Engineer: The target is a lipoprotein from Arthrobacter, possibly just one domain of it: MLSTSKRMAVLLSTAGLISGSAVLATPAAAAGTECEPGDVKTSFNHHYVTTSKEAVSSITLSNVSGSEAPTSVTAKTDGTATASVSGPVPFDEILAPLQAQVSADASARETWTESDAVKVTGPMPAGQSRVAEYGFTIVTFSGAQQTCQLDGQFGPQARFAGTAPTGTYVENYTLPYVP

The starting minibinder is: GKKITRHRIEHQLTPNIIAQIFFEFDKDNPDVLRRVIITLILPGPVSEEEIEEAMEKAQEIAREALEALRQ

A model of the two together, with the target as the first chain:
Amino acid sequence: MLSTSKRMAVLLSTAGLISGSAVLATPAAAAGTECEPGDVKTSFNHHYVTTSKEAVSSITLSNVSGSEAPTSVTAKTDGTATASVSGPVPFDEILAPLQAQVSADASARETWTESDAVKVTGPMPAGQSRVAEYGFTIVTFSGAQQTCQLDGQFGPQARFAGTAPTGTYVENYTLPYVP
Amino acid sequence: GKKITRHRIEHQLTPNIIAQIFFEFDKDNPDVLRRVIITLILPGPVSEEEIEEAMEKAQEIAREALEALRQ
């Protein structure tokens, strides 16, 4: 049990000690500086930002007969997409700046929460294929994190690059008949 | 782009419905399933009920096959 040592310091940190430290708050350190020591800045290379679709499943009906085919197909699915980042900066330190500066809908993880399936409906002319594609929208990003040094200047860049889901999608389309 | 390894399964479900099922795995991380594709090919006349039943069967086949691929 370590109550006194932590709180010895803790308990007595409330004493007149507090007043003295405020004097040391260093008005001069604020002059001509970029930041306060310990501040963290996260920046993104906006030239590198892209969005894409990552299909996790598709359903295709291909009518290779000589006549119209009826369709009413429901397929249930589930899936997950997870953010991935390379470099020394963990994603949980990147997420809020990513949302603020790049993509408000970005998340660490996206799942299909719907019980309803992807649907392909309606008549299919002879030779037509119907496709229902589903998956996740993905943002690709890169950037750097910097920590403010004691001299009031941001330190070296800790670079990162990665992907994060920004939502789900379902896309329905038709294709010409392909033998 | 990411490199993939594709596994293909084909079943004649009825005389007028062929199922093709594809699993796409990450080539560098083979335990990562990236995509499942189910194709129903209709060489002849079919009803809505027949297509729905075929899709349910194809999904069952896909689920069982995926379990087999992963042990």
């Amino acid at each position: 049990m370590l109550s006194t040592s932590k709180r010895m310091a803790v308990l007595l940190s409330t004493a007149g000690l507090i007043s003295g430290s405020a004097v040391l708050a260093t008005p001069a350190a604020a002059a001509g500086t970029e930041c306060e020591p310990g501040d963290v800045k996260t920046s993104f290379n906006h030239h590198y930002v892209t969005t894409s679709k990552e299909a996790v499943s598709s359903i295709t009906l291909s009518n290779v007969s000589g006549s119209e085919a009826p369709t009413s197909v429901t397929a249930k699915t589930d899936g997950t997409a997870t953010a991935s980042v390379s470099g020394p900066v963990p994603f949980d330190e990147i997420l809020a700046p990513l949302q603020a500066q790049v993509s408000a809908d970005a998340s660490a993880r996206e799942t299909w929460t719907e019980s309803d399936a992807v649907k392909v409906t309606g008549p299919m002319p002879a030779g037509q294929s119907r496709v229902a594609e589903y998956g996740f929208t993905i943002v690709t990003f890169s950037g750097a994190q910097q920590t403010c040094q004691l001299d009031g200047q941001f330190g070296p860049q800790a670079r990162f690059a990665g992907t994060a889901p920004t939502g789900t999608y379902v896309e329905n389309y038709t294709l010409p008949y392909v033998p | 782009g990411k490199k993939i390894t594709r596994h293909r399964i084909e079943h004649q479900l009825t005389p007028n419905i062929i199922a093709q099922i594809f699993f796409e795995f990450d080539k560098d991380n083979p335990d990562v399933l990236r995509r499942v594709i189910i194709t129903l090919i209709l060489p002849g006349p079919v009803s809505e009920e027949e297509i729905e039943e075929a899709m349910e069967k194809a999904q069952e086949i896909a689920r069982e096959a995926l379990e087999a691929l992963r042990q």

Analyst: Every structure and binding effect discussed here is a computational prediction, not a measurement.

Engineer: The first candidate has V36S and V46L. Binder V36, in strand 3, pairs its backbone with target V56 and S58 and hydrogen-bonds to S57. Binder V46, in a loop, grazes target A69 and P70. Is the pair likely to make the binder stickier?

Analyst: No, likely less sticky, so neither is kept. S36 preserves the pairing and still bonds to target S57, while L46 grazes only P70. Serine favors strands less than valine does, which may matter, but either substitution could be responsible.

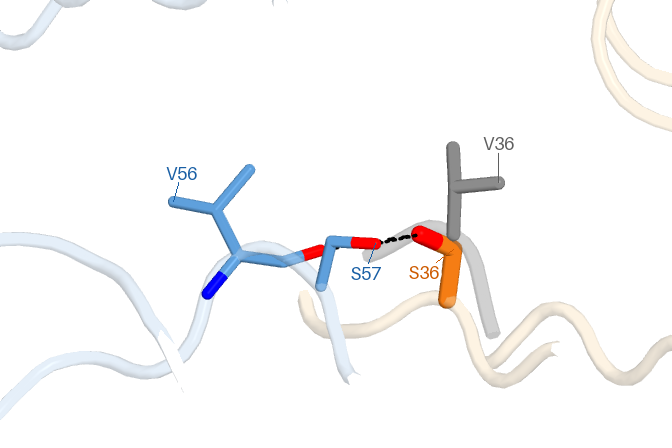
V36S beside target V56 and S57, with the old side chain gray, the new one orange and target residues blue. Each close-up shows one of several predicted models, with close polar atoms joined by dashes; only those that persist from model to model count as bonds in the text.

Engineer: Binder L40, in strand 3, pairs with the backbone of target T60 and S62 and rests against L61. How do you rate L40P?

Analyst: Very harmful, most likely, and the baseline stands. No reliable bound pose emerges. Proline lacks a backbone amide hydrogen and distorts strands, so it probably breaks the pairing between the proteins.

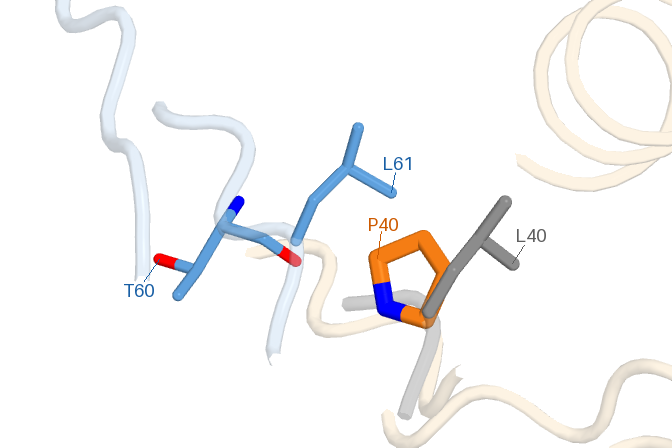
L40P with target T60 and L61.

Engineer: Binder D31, in a loop, has no lasting target contact, and I37, in strand 3, only brushes target S58. Is the variant with D31V and I37K predicted to be the better binder?

Analyst: Yes, predicted better, and both enter the baseline. V31 still makes no lasting contact and K37 still brushes target S58, so the contacts do not explain the gain.

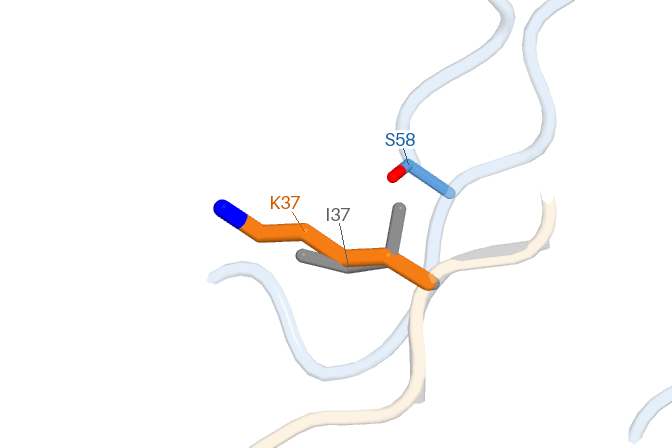
I37K next to target S58.

Engineer: Binder I51, in helix 1, packs against target L61 and V73. Which direction does affinity move with I51T?

Analyst: Upward, in the prediction, so T51 joins the baseline. It sits against target T71 and hydrogen-bonds to the backbone of S72. A small side chain with a hydroxyl seems to suit this polar loop, offering a bond that isoleucine cannot.

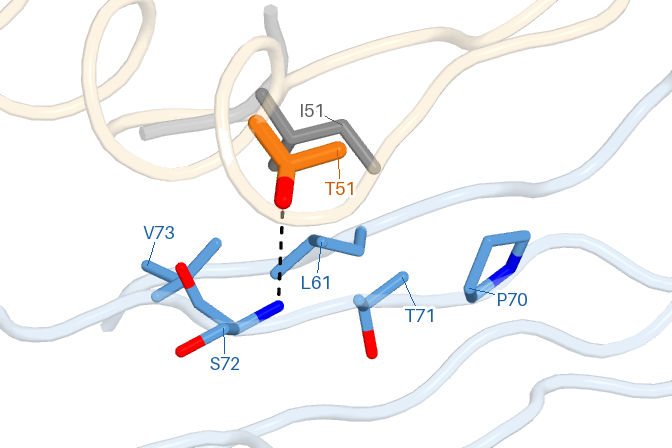
I51T among target L61, P70, T71, S72 and V73.

Engineer: Are K37T and L40H likely to make the binder stickier? Binder K37 brushes target S58, and L40 pairs with target T60 and S62.

Analyst: No, likely far less sticky, and both are dropped. T37 gains a hydrogen bond to target S58 and H40 keeps the pairing, but binder E48 loses its packing against target T71. Polar histidine may fit poorly near the target's hydrophobic I59 and L61, though its effect is not isolated.

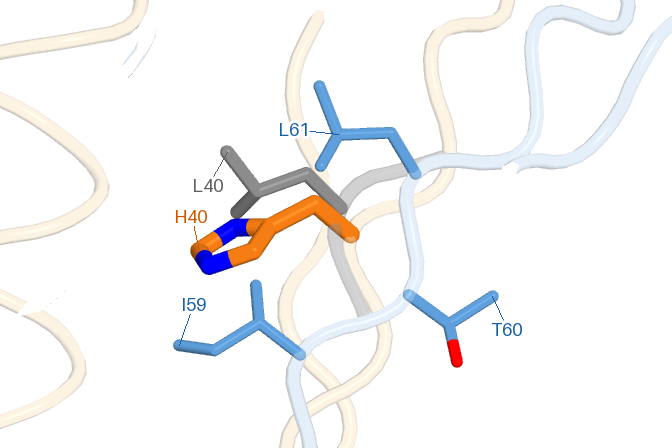
L40H near target I59, T60 and L61.

Engineer: Rate V36I, I38L, L40M and M55L together. Binder V36, I38 and L40 pair along the target strand from V56 to S62. Binder M55, in helix 1, lies against target I59, V73 and A75.

Analyst: Strongly harmful, most likely, so the baseline is unchanged. The pairing survives, with L38 touching target I59 and M40 touching L61. However, L55 reaches only target V73, binder T51 loses its bond to target S72, and binder Q59 loses target A75 and K76. Shorter, branched leucine may fail to span methionine's patch, but any of these substitutions could contribute.

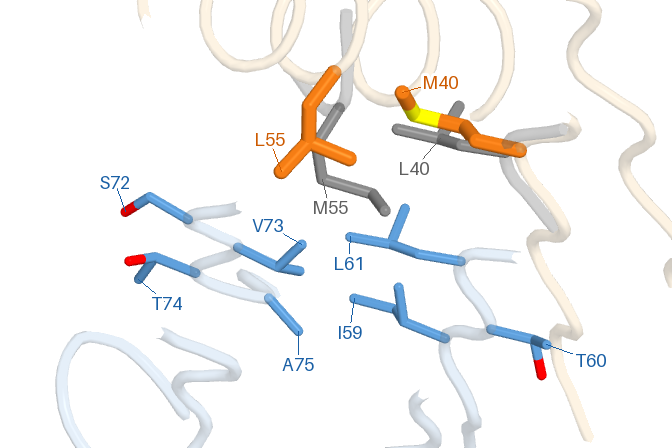
M55L and L40M with target I59 to L61 and S72 to A75.

Engineer: Binder L42, in strand 3, makes backbone bonds to target S62, V64 and S65. Binder E48, in helix 1, rests on target P70, T71 and S72. Is the variant with L42H and E48D predicted to bind better?

Analyst: No, predicted much worse, and it is set aside. The complex has no dependable pose, so there are no new contacts to read. Histidine might unsettle the end of the paired strand, or the shorter aspartate might weaken the helix contact.

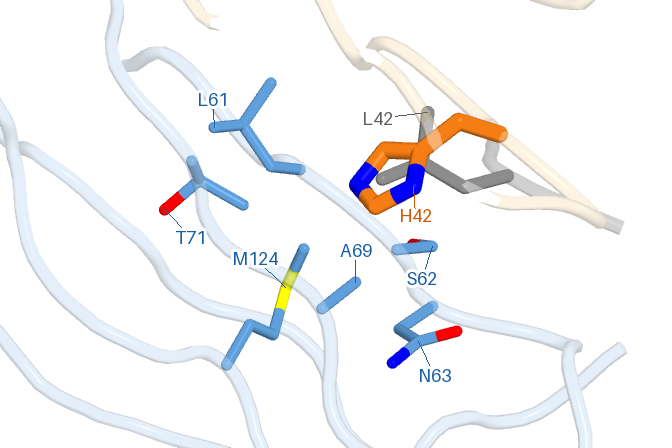
L42H amid target L61, S62, N63, A69, T71 and M124.

Engineer: Which way does affinity move with V36I alone? Binder V36 bonds through its backbone to target V56, S57 and S58.

Analyst: Downward, by prediction, so valine stays in the baseline. I36 makes the same bonds, and the contacts offer no reason for the drop.

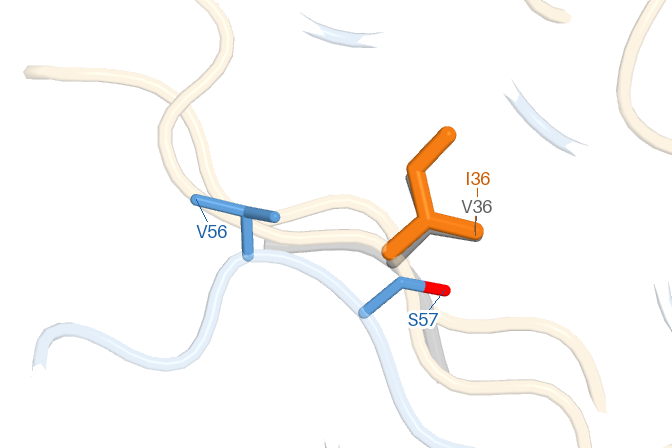
V36I beside target V56 and S57.

Engineer: Is L42R likely to make the binder stickier? Binder L42 has those backbone bonds to target S62, V64 and S65.

Analyst: No, likely much less sticky, and it is not kept. The binder shifts position, R42 finds no stable contact, and binder T51 loses its bond to target S72. Together with the histidine candidate, this suggests the site tolerates bulky polar side chains poorly, even though leucine's bonds run through its backbone.

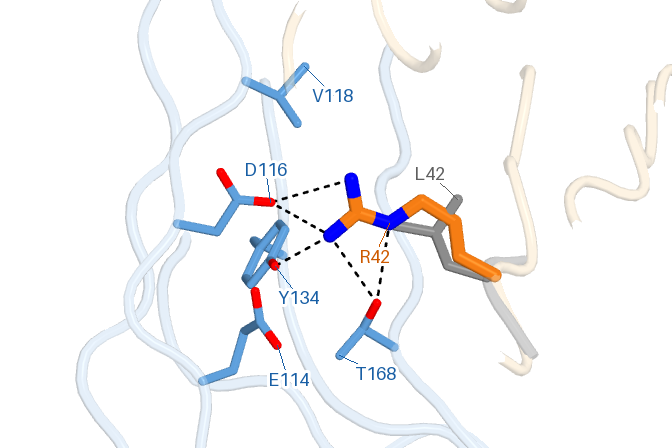
L42R, with the old binder laid onto the new pose, near target E114, D116, V118, Y134 and T168.

Engineer: Rate V36A, K37H, T39N and P43S. Binder V36 pairs with target V56 and S58, and K37 brushes S58. Binder T39, in strand 3, leans on target T60, and loop residue P43 skims target V64 and S65.

Analyst: Harmful, most likely, and none carries forward. A36 and S43 keep the old contacts. H37 packs against target S58 and hydrogen-bonds to it and T60, while N39 adds a bond to target S62. Those bonds may not offset losing valine and threonine, whose branching favors strands, but the causes cannot be separated.

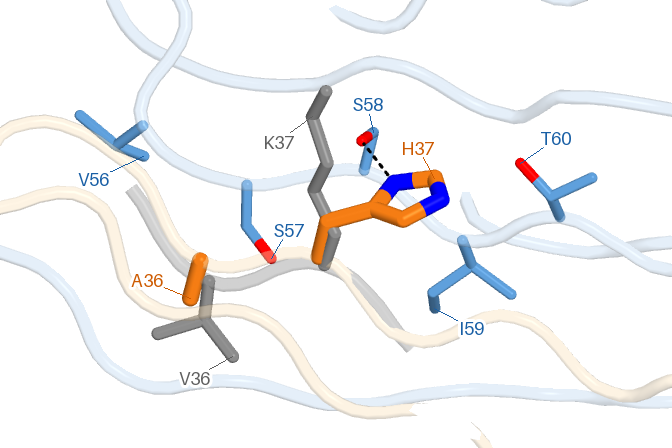
V36A and K37H along target V56 to T60.

Engineer: Is the variant with E48D, T51Q, E52D and M55I, all in helix 1, predicted better? Binder E48 rests on target P70 to S72, T51 touches T71 and bonds to S72, and E52 has a backbone bond to S72. Binder M55 covers target I59, V73 and A75.

Analyst: No, predicted far worse, so the baseline holds. D48, Q51 and D52 merely graze the target, and I55 keeps only target V73. Binder L40 gains target L61, but binder Q59 loses target A75. The helix appears to lose its fit, with no single substitution clearly to blame.

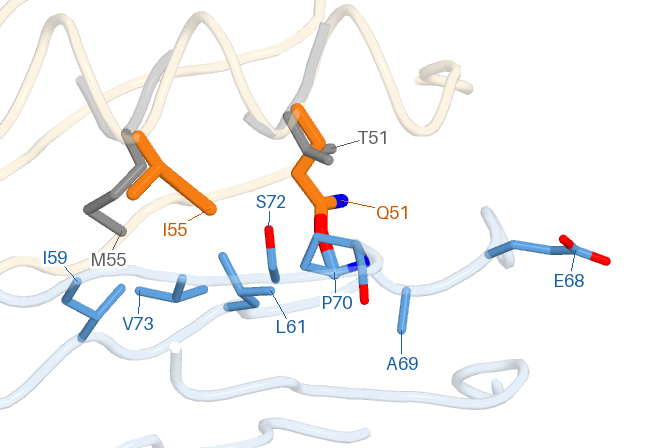
M55I and T51Q with target I59, L61, E68 to P70, S72 and V73.

Engineer: Binder R34, in strand 3, lightly touches target E54, A55 and V56 in this baseline. Where does affinity go with R34Y?

Analyst: Downward, as modelled, so arginine remains. Y34 skims only target A55, and binder M55 loses target A75. Removing a positive charge near the target's acidic E54, a salt-bridge partner in the starting design, may contribute.

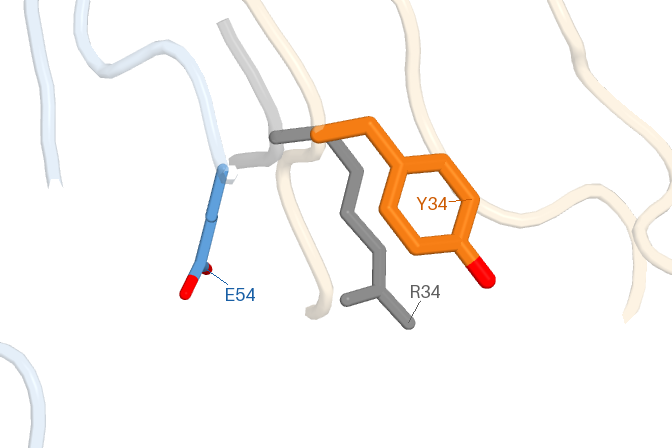
R34Y near target E54.

Engineer: Are I38Q, L40I, E52Y and Q59L likely to make it stickier? Binder I38 and L40 pair with target S58, T60 and S62, and E52 bonds to target S72. Binder Q59, in helix 1, touches target A75 and K76 and bonds to the K76 backbone.

Analyst: No, likely far less sticky, and all are discarded. Q38 and I40 stay paired and touch target I59 and L61 respectively. Y52 only grazes target S72, and L59 touches K76 without a side chain able to hydrogen-bond. Binder R35 loses its salt bridge to target E133, and binder M55 loses target A75. These losses together plausibly outweigh the added packing.

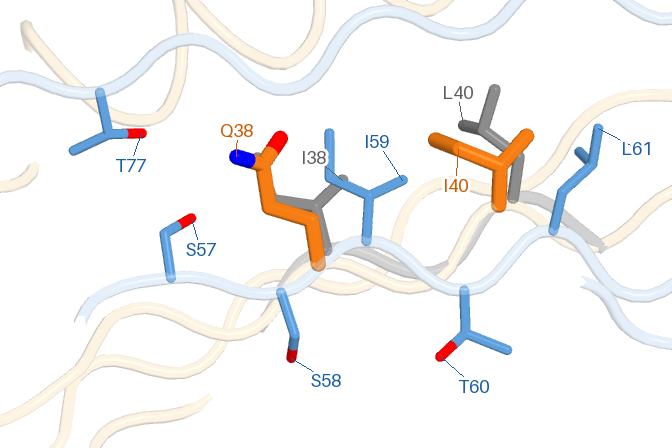
I38Q and L40I with target S57 to L61 and T77.

Engineer: Rate T5S, V36I, T39I and E52Q. Binder T5, in strand 1, has no lasting target contact. Binder V36 bonds to target V56 through S58, T39 leans on target T60, and E52 bonds to the backbone of target S72.

Analyst: Beneficial, most likely, and this becomes the baseline. S5 stays clear of the target, and I36 and I39 keep the old contacts. Q52 packs against target T74 and bonds to its backbone, while binder I38 and L40 gain target I59 and L61. Binder E48 loosens from target T71 and S72, and T51 loses its S72 bond. Since V36I alone is predicted worse, the gain probably comes from the others or their combination.

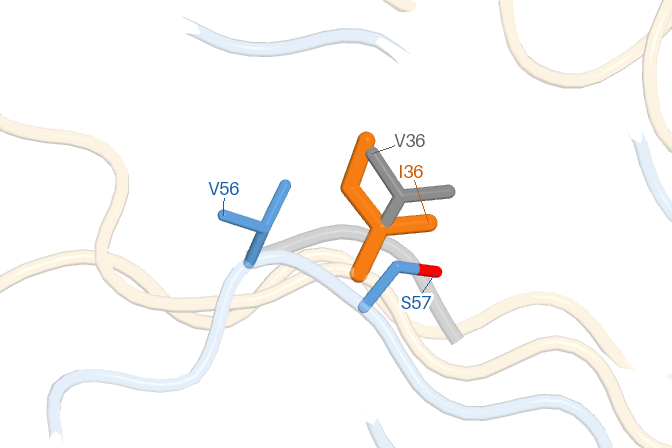
V36I alongside target V56 and S57.

Engineer: Binder R34 now grazes target A55, and binder E48 grazes target T71 and S72. Is the variant with R34K and E48V predicted to bind better?

Analyst: No, predicted worse, so neither is adopted. K34 brushes target E54, A55 and V56, V48 packs against target S72, and binder P43 gains target V64. These contacts do not account for the decline, though valine is less suited to a helix than glutamate.

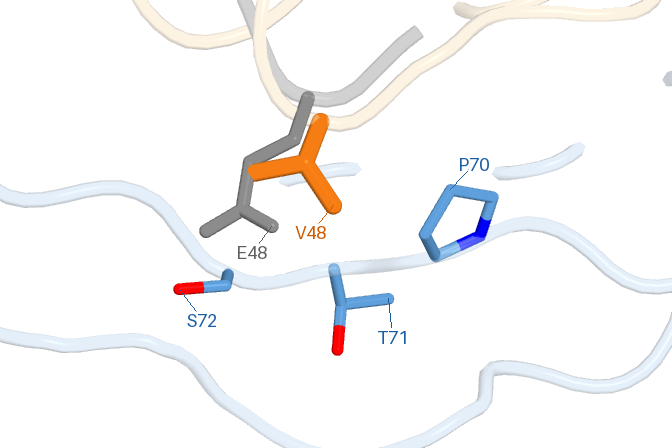
E48V with target P70, T71 and S72.

Engineer: Which design is best overall?

Analyst: The one carrying T5S, D31V, V36I, I37K, T39I, I51T and E52Q. It is predicted to bind far better than the start, with a confidently modelled interface: GKKISRHRIEHQLTPNIIAQIFFEFDKDNPVVLRRIKIILILPGPVSEEETQEAMEKAQEIAREALEALRQ

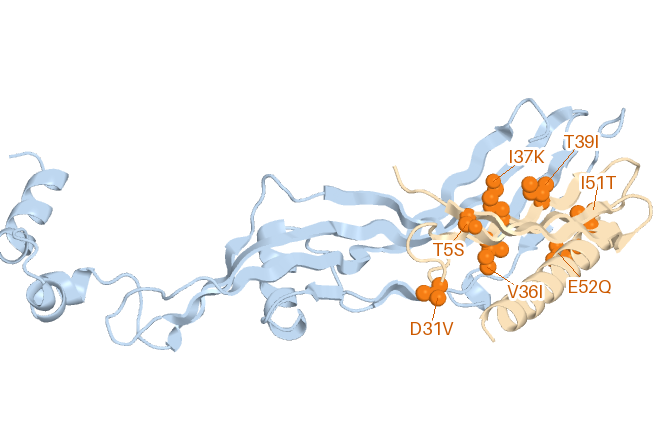
The final complex, with the target pale blue, the binder pale orange and side chains that differ from the start as orange spheres.

Engineer: What does this target want from a binder?

Analyst: The predictions favor a strand that pairs with target V56 through S65, using binder positions 36, 38, 40 and 42. Hydrophobic side chains suit it: valine or isoleucine at 36 depending on context, isoleucine at 38 against target I59, leucine at 40 against target L61, and leucine at 42. Binder I39 and I41 add packing against target T60 and V64, and binder R35 supplies a salt bridge to target E133.

On the helix, they favor a small hydroxyl-bearing residue at 51, which ends up bonded to target T71, and glutamines at 52 and 59 to reach the backbone of target T74 and K76. Methionine at 55 spans target I59, V73 and A75.

The predictions argue against proline at 40, arginine at 42 and tyrosine at 34. Histidine at 40 or 42 and branched replacements at 55 also look unfavorable, though they appear only in combinations. Extra hydrogen bonds alone do not assure better predicted binding.